The target was a PqqD family protein from an Oscillospiraceae bacterium, possibly a single domain of it.

Target sequence: MKLKYNFVMNKVADKTVAVAVGDDLANFGGFIKMNDTGAFIFGLLKKDITKEEIINAVMNEYEGVTKPEAEASVSEFLDQLKQSDVIE

Starting nanobody (VHH), numbered sequentially along the chain, as is the target: QVQLVESGGGLVQAGGSLRLSCAASGSTFSIDLYGWYRQAPGKERELVAAILVSSGSTYYADSVKGRFTISRDNAKNTVYLQMNSLKPEDTAVYYCAAVLEDDILGYWGQGTQVTVSS

Computed backbone of the complex, before any changes:
Amino acid sequence: MKLKYNFVMNKVADKTVAVAVGDDLANFGGFIKMNDTGAFIFGLLKKDITKEEIINAVMNEYEGVTKPEAEASVSEFLDQLKQSDVIE
Amino acid sequence: QVQLVESGGGLVQAGGSLRLSCAASGSTFSIDLYGWYRQAPGKERELVAAILVSSGSTYYADSVKGRFTISRDNAKNTVYLQMNSLKPEDTAVYYCAAVLEDDILGYWGQGTQVTVSS
Repeated sequence: MKLKYNFVMNKVADKTVAVAVGDDLANFGGFIKMNDTGAFIFGLLKKDITKEEIINAVMNEYEGVTKPEAEASVSEFLDQLKQSDVIE
Repeated sequence: QVQLVESGGGLVQAGGSLRLSCAASGSTFSIDLYGWYRQAPGKERELVAAILVSSGSTYYADSVKGRFTISRDNAKNTVYLQMNSLKPEDTAVYYCAAVLEDDILGYWGQGTQVTVSS
């Protein structure tokens, strides 16, 4: 799975906002707000990646996160992105 | 549902000033972040300034730091962009943006044209 569009990301305090660039803005006119964990996952989705690889990357980046917790958090964020039609 | 209406755009000479307003209406109670974006013909839409409602923390693009100020009226659902020392490079359509606390997708206004002549 990967992002359908190319995005530019800007950090605003503890939030990150993303807007599609180039011709992709005509196809996706919304912008996306996310927290730091979401921004980490979003960055991984710039390349084709599996859900399991994302879960492992989250566990490696964040101390004290169990696999069930990472799986739940990753699944919730990916579902939000799918609902927003921004991943393949 | 939230609606955003920008105003205050227009034609101004280089070195001049404009103040943009963005009035939010509808279910505005949970707006978490306001932003101002701009897009010039043939260029990418870029974040110019943003403000978090909860903390008042602000962001400015490097190209506008020291010249532009974002602010919010506490008594109104209105955000402002004060634009000083305007340059021809600031010519663009300016879009107000807002996102709710519990959503990841934001809302855009229809935009207001700012034209800075040399």

All structures here were computer models of the nanobody with its target, and all binding outcomes were predictions drawn from them, with nothing measured.

Asp32Tyr + Ile104Val sent computed binding far below that of the parent, the best design so far and at this point the starting nanobody. In the parent, Asp32 in CDR1 formed a salt bridge with target Lys33. Ile104 in CDR3 lay against target Ile32 and Gln80, and its backbone hydrogen-bonded to that of target Lys33. Tyrosine removed a negative charge and valine shortened a hydrophobic side chain. The mutant could not be placed reliably on the target, and the two effects could not be separated.

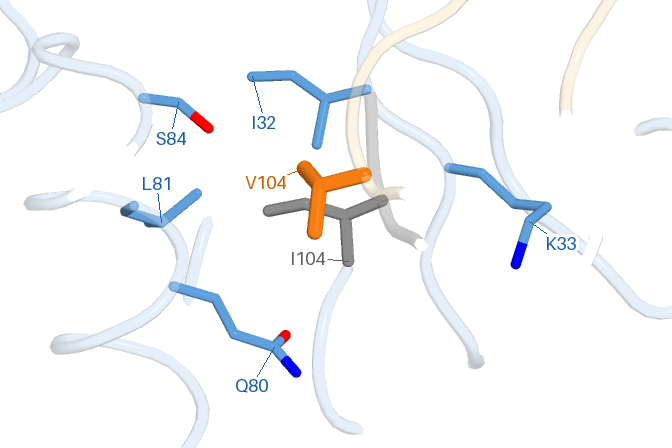
Ile104Val near target Ile32, Lys33, Gln80, Leu81 and Ser84, with the old side chain in gray, the new one in orange and target residues in blue. Throughout, dashed lines are the polar contacts of just the one model drawn; the text follows the consensus of the predictions, so the two can differ.

Asp32Glu left predicted binding about the same. The longer acid kept the salt bridge to target Lys33 and also reached target Lys15, while binder Tyr59 lost its hydrogen bond to target Asn10. The gain and loss may have offset each other. The substitution was not kept.

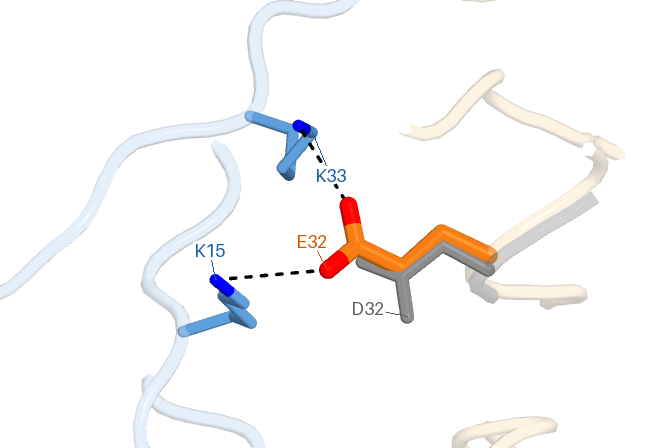
Asp32Glu with target Lys15 and Lys33.

Tyr59Phe + Gly106Arg ranked far worse in silico. Tyr59 in CDR2 had hydrogen-bonded to target Asn10 and rested on target Val12, and phenylalanine lacks its hydroxyl. Gly106 in CDR3 had made a backbone-to-backbone hydrogen bond with target Phe31, so arginine put a long, charged side chain where the two main chains met. The modeled complex was too uncertain to show which substitution mattered.

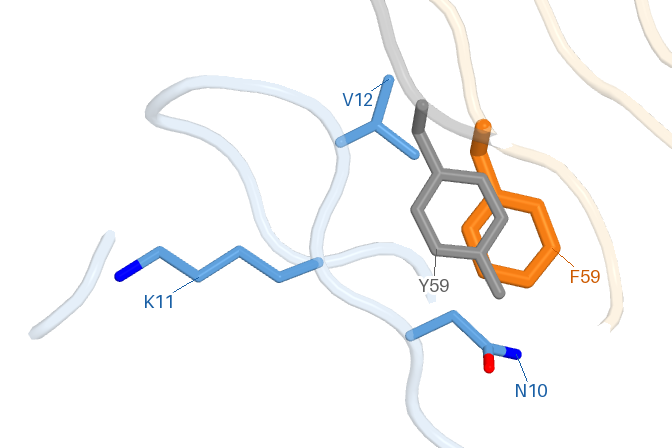
Tyr59Phe beside target Asn10, Lys11 and Val12.

With Gly106Trp alone, predicted binding was much weaker. No dependable binding arrangement emerged, so the fate of the hydrogen bond to target Phe31 was unknown. Glycine has no side chain, which lets a backbone approach its partner closely and take angles that other residues resist. A bulky indole probably interfered with one or both of these freedoms.

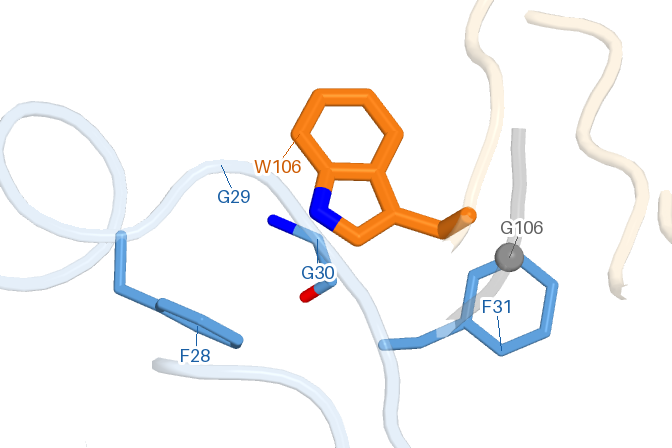
Gly106Trp with target Phe28, Gly29, Gly30 and Phe31.

Ala97Thr + Ile104Ala was predicted to be harmful. Ala97 in CDR3 had sat against the ring of target Phe31, where threonine added bulk and a polar hydroxyl. Alanine at 104 removed most of the side chain that had met target Ile32 and Gln80. Either could have spoiled the hydrophobic fit, but the mutant's position on the target was unresolved.

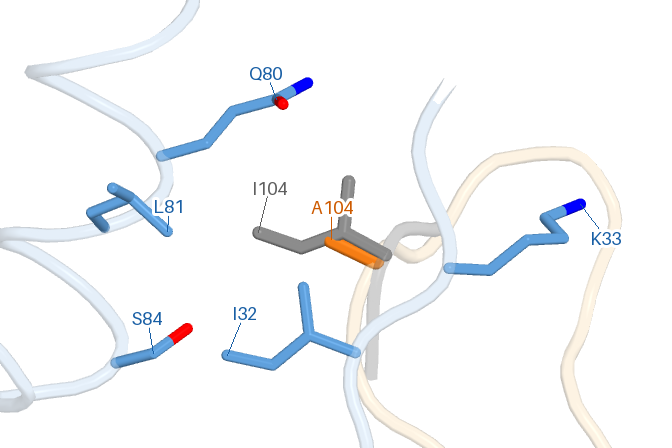
Ile104Ala among target Ile32, Lys33, Gln80, Leu81 and Ser84.

Ile104Leu was predicted to be harmless, ranking about level with the parent. Leucine preserved the contacts with target Ile32 and Gln80 and the backbone bond to target Lys33, and it also reached target Leu81. In the nanobody framework, Tyr37 gained a contact with target Phe31, while Glu44 lost its hydrogen bond to the backbone of target Gly22. The site apparently accepted a differently branched hydrophobe of the same size. The parent kept isoleucine.

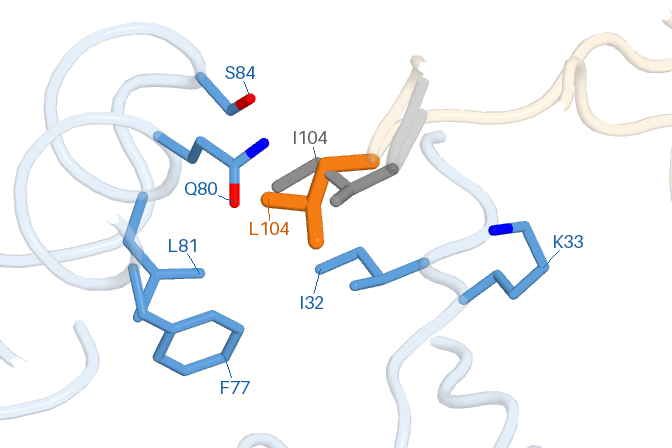
Ile104Leu with target Ile32, Lys33, Phe77, Gln80, Leu81 and Ser84.

Computed binding hardly moved with Ala50Gln. This CDR2 position leaned on target Val12 as either alanine or glutamine. Elsewhere, binder Leu33 came away from target Val12, binder Tyr59 lost its hydrogen bond to target Asn10, and binder Trp108 lost one to the backbone of target Gly29. The unchanged outcome suggested that these contacts were not essential. Glutamine was not carried forward.

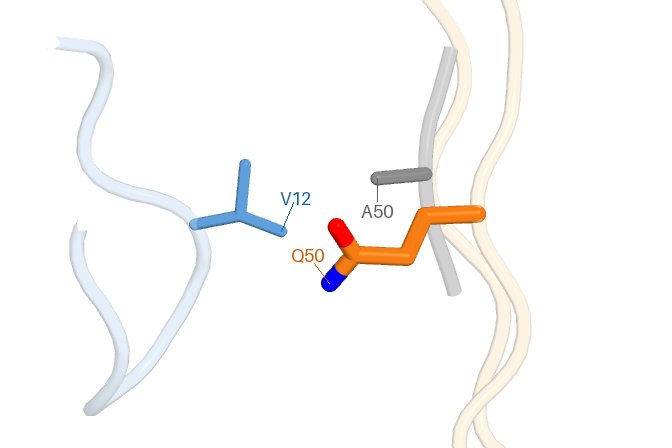
Ala50Gln next to target Val12.

Asp32Leu + Tyr59Phe underperformed the parent in silico by a wide margin, and the model did not settle on a trustworthy complex. Leucine could not form a salt bridge with target Lys33, nor could the phenylalanine side chain hydrogen-bond to target Asn10. Earlier mutants had lost the latter bond at no evident cost, which cast more suspicion on the missing acid, although this pair could not establish that.

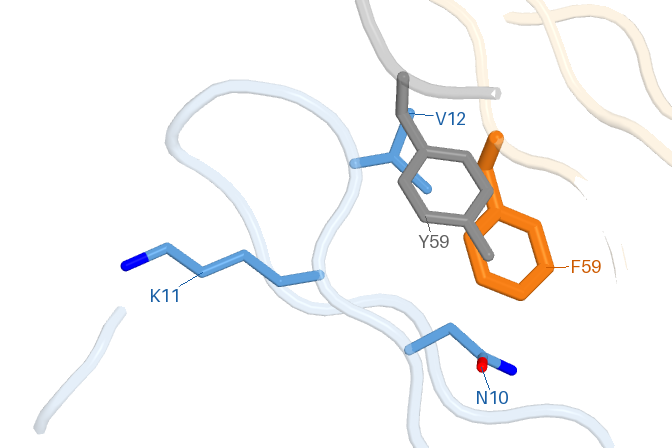
Tyr59Phe with target Asn10, Lys11 and Val12.

Leu52Phe made predicted binding weaker. Leu52 in CDR2 had only grazed target Val12, Ala13, Asp14 and Lys15, a loop and the strand ends flanking it. A larger, rigid ring may have crowded this turn, but the mutant's placement was too doubtful to confirm a clash.

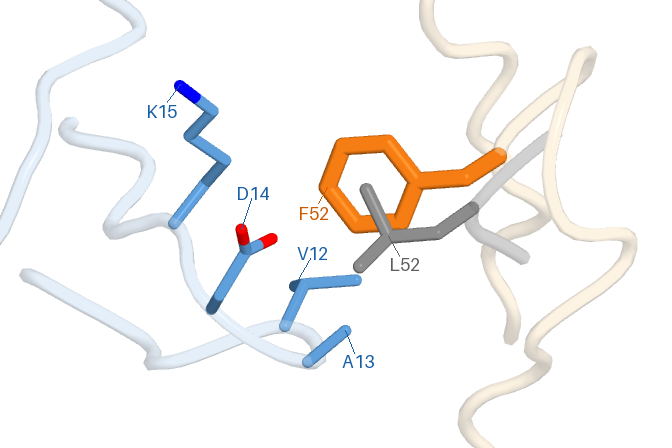
Leu52Phe facing target Val12, Ala13, Asp14 and Lys15.

Computed binding went down with Asp32Tyr + Val99Asp. Tyrosine again removed the acid that had paired with target Lys33. Val99 in CDR3 had nestled against target Phe31 and Lys33, and although aspartate might suit the lysine, a charge is a poor partner for the face of an aromatic ring. No reliable complex was obtained, and an acid at 99 evidently did not rescue a mutant lacking one at 32.

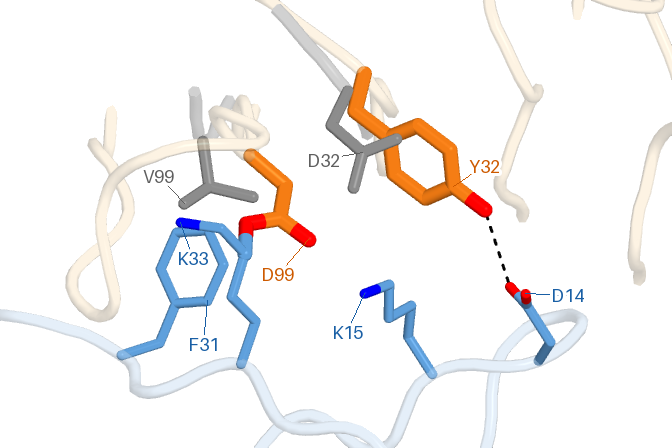
Val99Asp + Asp32Tyr with target Asp14, Lys15, Phe31 and Lys33.

Val99Leu + Tyr107Val ranked worse than the parent in silico. Leucine met target Phe31 and Lys33 as valine had, and CDR3 position 107 only brushed target Phe31 both before and after. The contacts did not explain the decline, and neither substitution could be singled out.

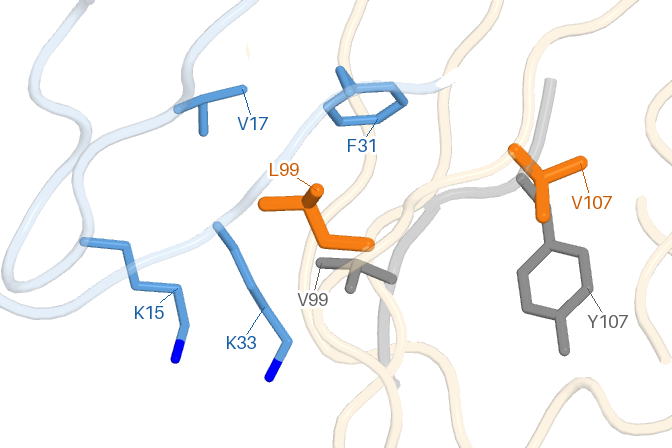
Val99Leu + Tyr107Val near target Lys15, Val17, Phe31 and Lys33.

For Ala97Ile + Gly106Arg, computed binding fell steeply. Both parent residues had engaged target Phe31, Ala97 by close contact and Gly106 through its backbone. Enlarging both probably left too little room around that residue, though no credible complex was available to inspect. Tryptophan at 106 had caused a large predicted drop by itself, so the result said little about isoleucine at 97.

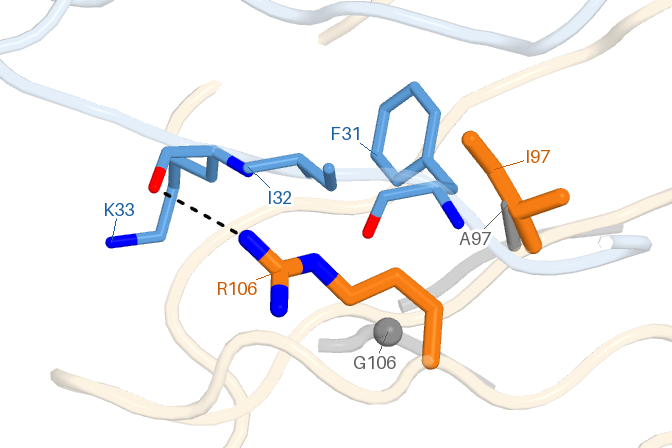
Gly106Arg + Ala97Ile with target Phe31, Ile32 and Lys33.

Gly106Ala was predicted to be harmful, though less so than tryptophan had been. Adding just a methyl group beside the backbone bond to target Phe31 left the nanobody without a well-defined position on the target. This pointed to a need for glycine itself, for its minimal size or its backbone freedom.

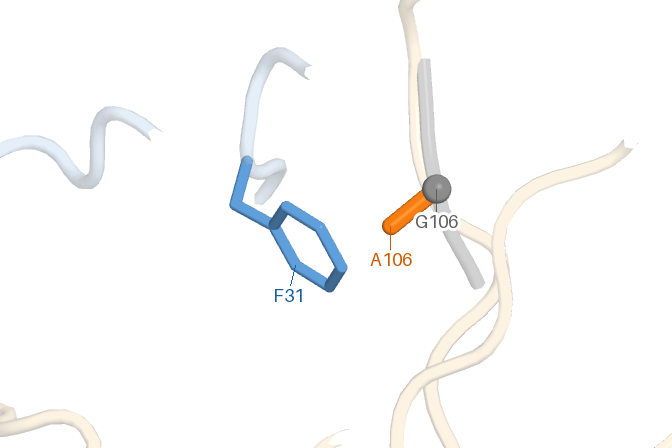
Gly106Ala beside target Phe31.

Leu100Gly + Asp102Arg outperformed the parent in silico. In CDR3, Leu100 had made only glancing contact with target Lys33, whereas Gly100 hydrogen-bonded to it through the binder's backbone. Asp102 had had no consistent partner, and Arg102 just skimmed target Gln80. Binder Leu33 lost contact with target Val12, and binder Trp108 lost its bond to the backbone of target Gly29. Glycine may have let the loop turn toward the lysine, but neither substitution was tested alone. This mutant became the parent.

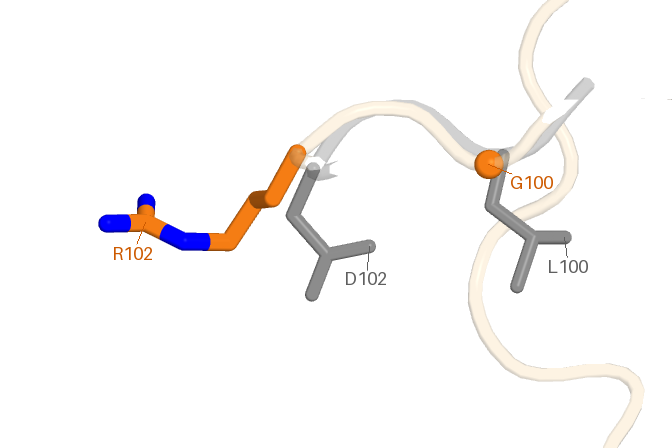
Leu100Gly + Asp102Arg, with no target residue near enough to be drawn.

Tyr107Lys made predicted binding stronger. Like tyrosine, lysine had only marginal contact with target Phe31, so the contacts offered no explanation. A flexible, charged side chain may simply have suited a position at the edge of the interface. Lys107 joined Gly100 and Arg102 in the new parent.

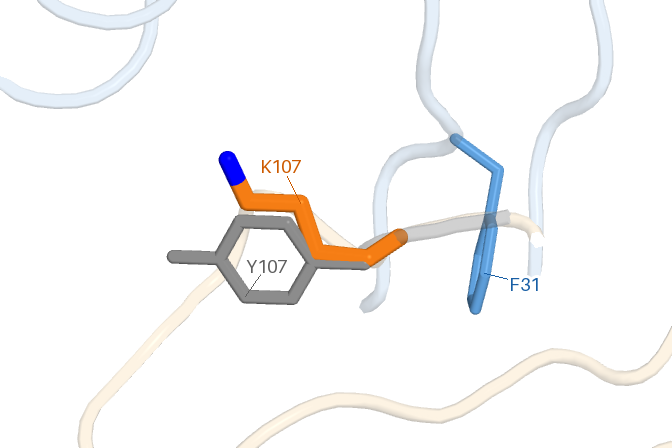
Tyr107Lys near target Phe31.

Ala98Phe + Gly106Ile ranked far below this parent in silico. Ala98 in CDR3 had scarcely reached target Phe31, while Gly106 had bonded to its backbone. Both replacements were bulky, and isoleucine, which branches next to the main chain, restricts backbone angles strongly. The mutant had no convincing fit to the target. Losing the glycine was a plausible cause, but the effect of Phe98 was not isolated.

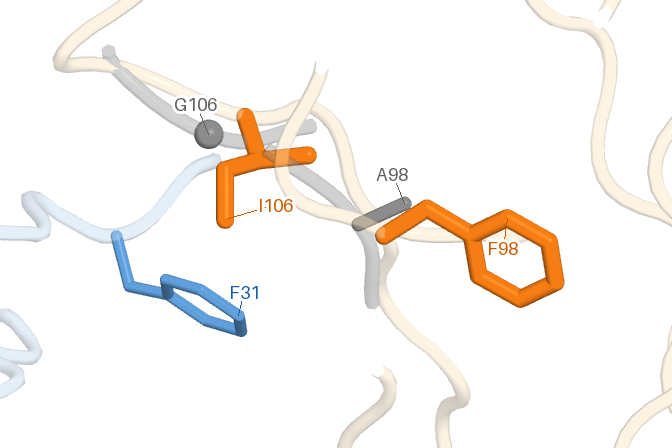
Gly106Ile + Ala98Phe with target Phe31.

Computed binding went up with Asp32Glu + Asp103Glu. Glu32 formed salt bridges with target Lys15 and Lys33 and also lay along the latter, where aspartate had bridged only to Lys33. CDR3 position 103 kept its backbone hydrogen bond to target Lys33, and neighboring Ile104 gained a contact with target Phe77. Asp32Glu alone had been neutral in the starting nanobody, so the benefit could have come from Glu103, from the pair, or from Glu32 working with the altered CDR3. Both substitutions were carried forward.

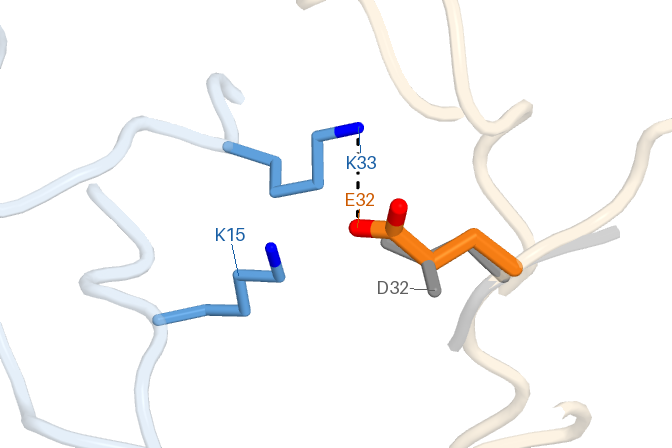
Asp32Glu alongside target Lys15 and Lys33.

Predicted binding was far weaker with Ala98Leu + Gly106Met. Leu98, like alanine, stayed at the fringe of target Phe31, while Met106 retained the backbone bond to that residue and added contact with it. Binder Leu105 gained contact with target Gly30. Binder Trp108 moved against target Gly29 and switched its hydrogen bond from the backbone of target Gly30 to that of Gly29, and binder Ile104 lost target Phe77. These shifts suggested that CDR3 had been displaced, perhaps to make room for methionine, though Leu98 could have contributed. Keeping the backbone bond was not sufficient, and the parent was retained.

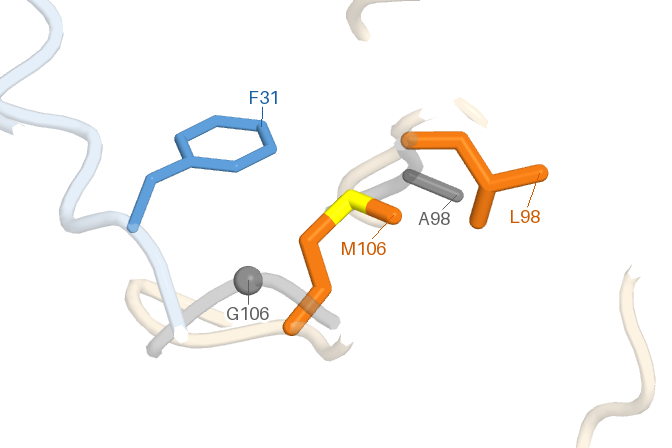
Gly106Met + Ala98Leu next to target Phe31.

The best design overall carried Asp32Glu + Leu100Gly + Asp102Arg + Asp103Glu + Tyr107Lys. It ranked far better in silico than the starting nanobody, and its interface was modeled with confidence.

Final sequence: QVQLVESGGGLVQAGGSLRLSCAASGSTFSIELYGWYRQAPGKERELVAAILVSSGSTYYADSVKGRFTISRDNAKNTVYLQMNSLKPEDTAVYYCAAVGEREILGKWGQGTQVTVSS

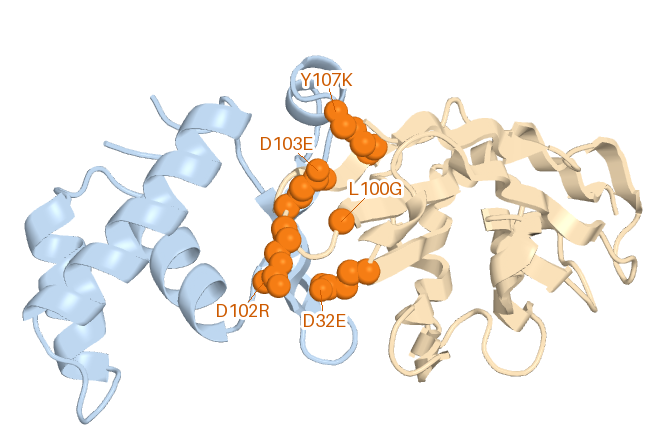
The whole final complex, with the target in pale blue, the binder in pale orange and side chains that differ from the start as orange spheres.

The predictions favored a binder that laid CDR3 along the target strand from Phe31 to Lys33, with backbone hydrogen bonds from binder Gly106 and Ile104. Glycine at 106 was the clearest preference, since every mutant replacing it ranked worse. Around target Phe31, the best design kept small Ala97 and Ala98, compact Val99 and framework Trp108. Position 104 suited isoleucine or leucine, facing target Ile32 and the helix bearing Phe77, Gln80 and Leu81. Binder Leu105 and framework Tyr37, Glu44 and Arg45 completed the interface but were never varied.

At target Lys33, the models favored an acid at binder position 32, with glutamate also reaching target Lys15, together with backbone hydrogen bonds from binder Gly100, Glu101 and Glu103. Lysine was preferred to tyrosine at 107. The predictions argued against any side chain at 106 and against phenylalanine at 52. Less firmly, because these substitutions came only in pairs, they also disfavored removing the acid at 32, shrinking 104, replacing Tyr59 with phenylalanine, enlarging 97, 98 or 99, and putting a charge at 99.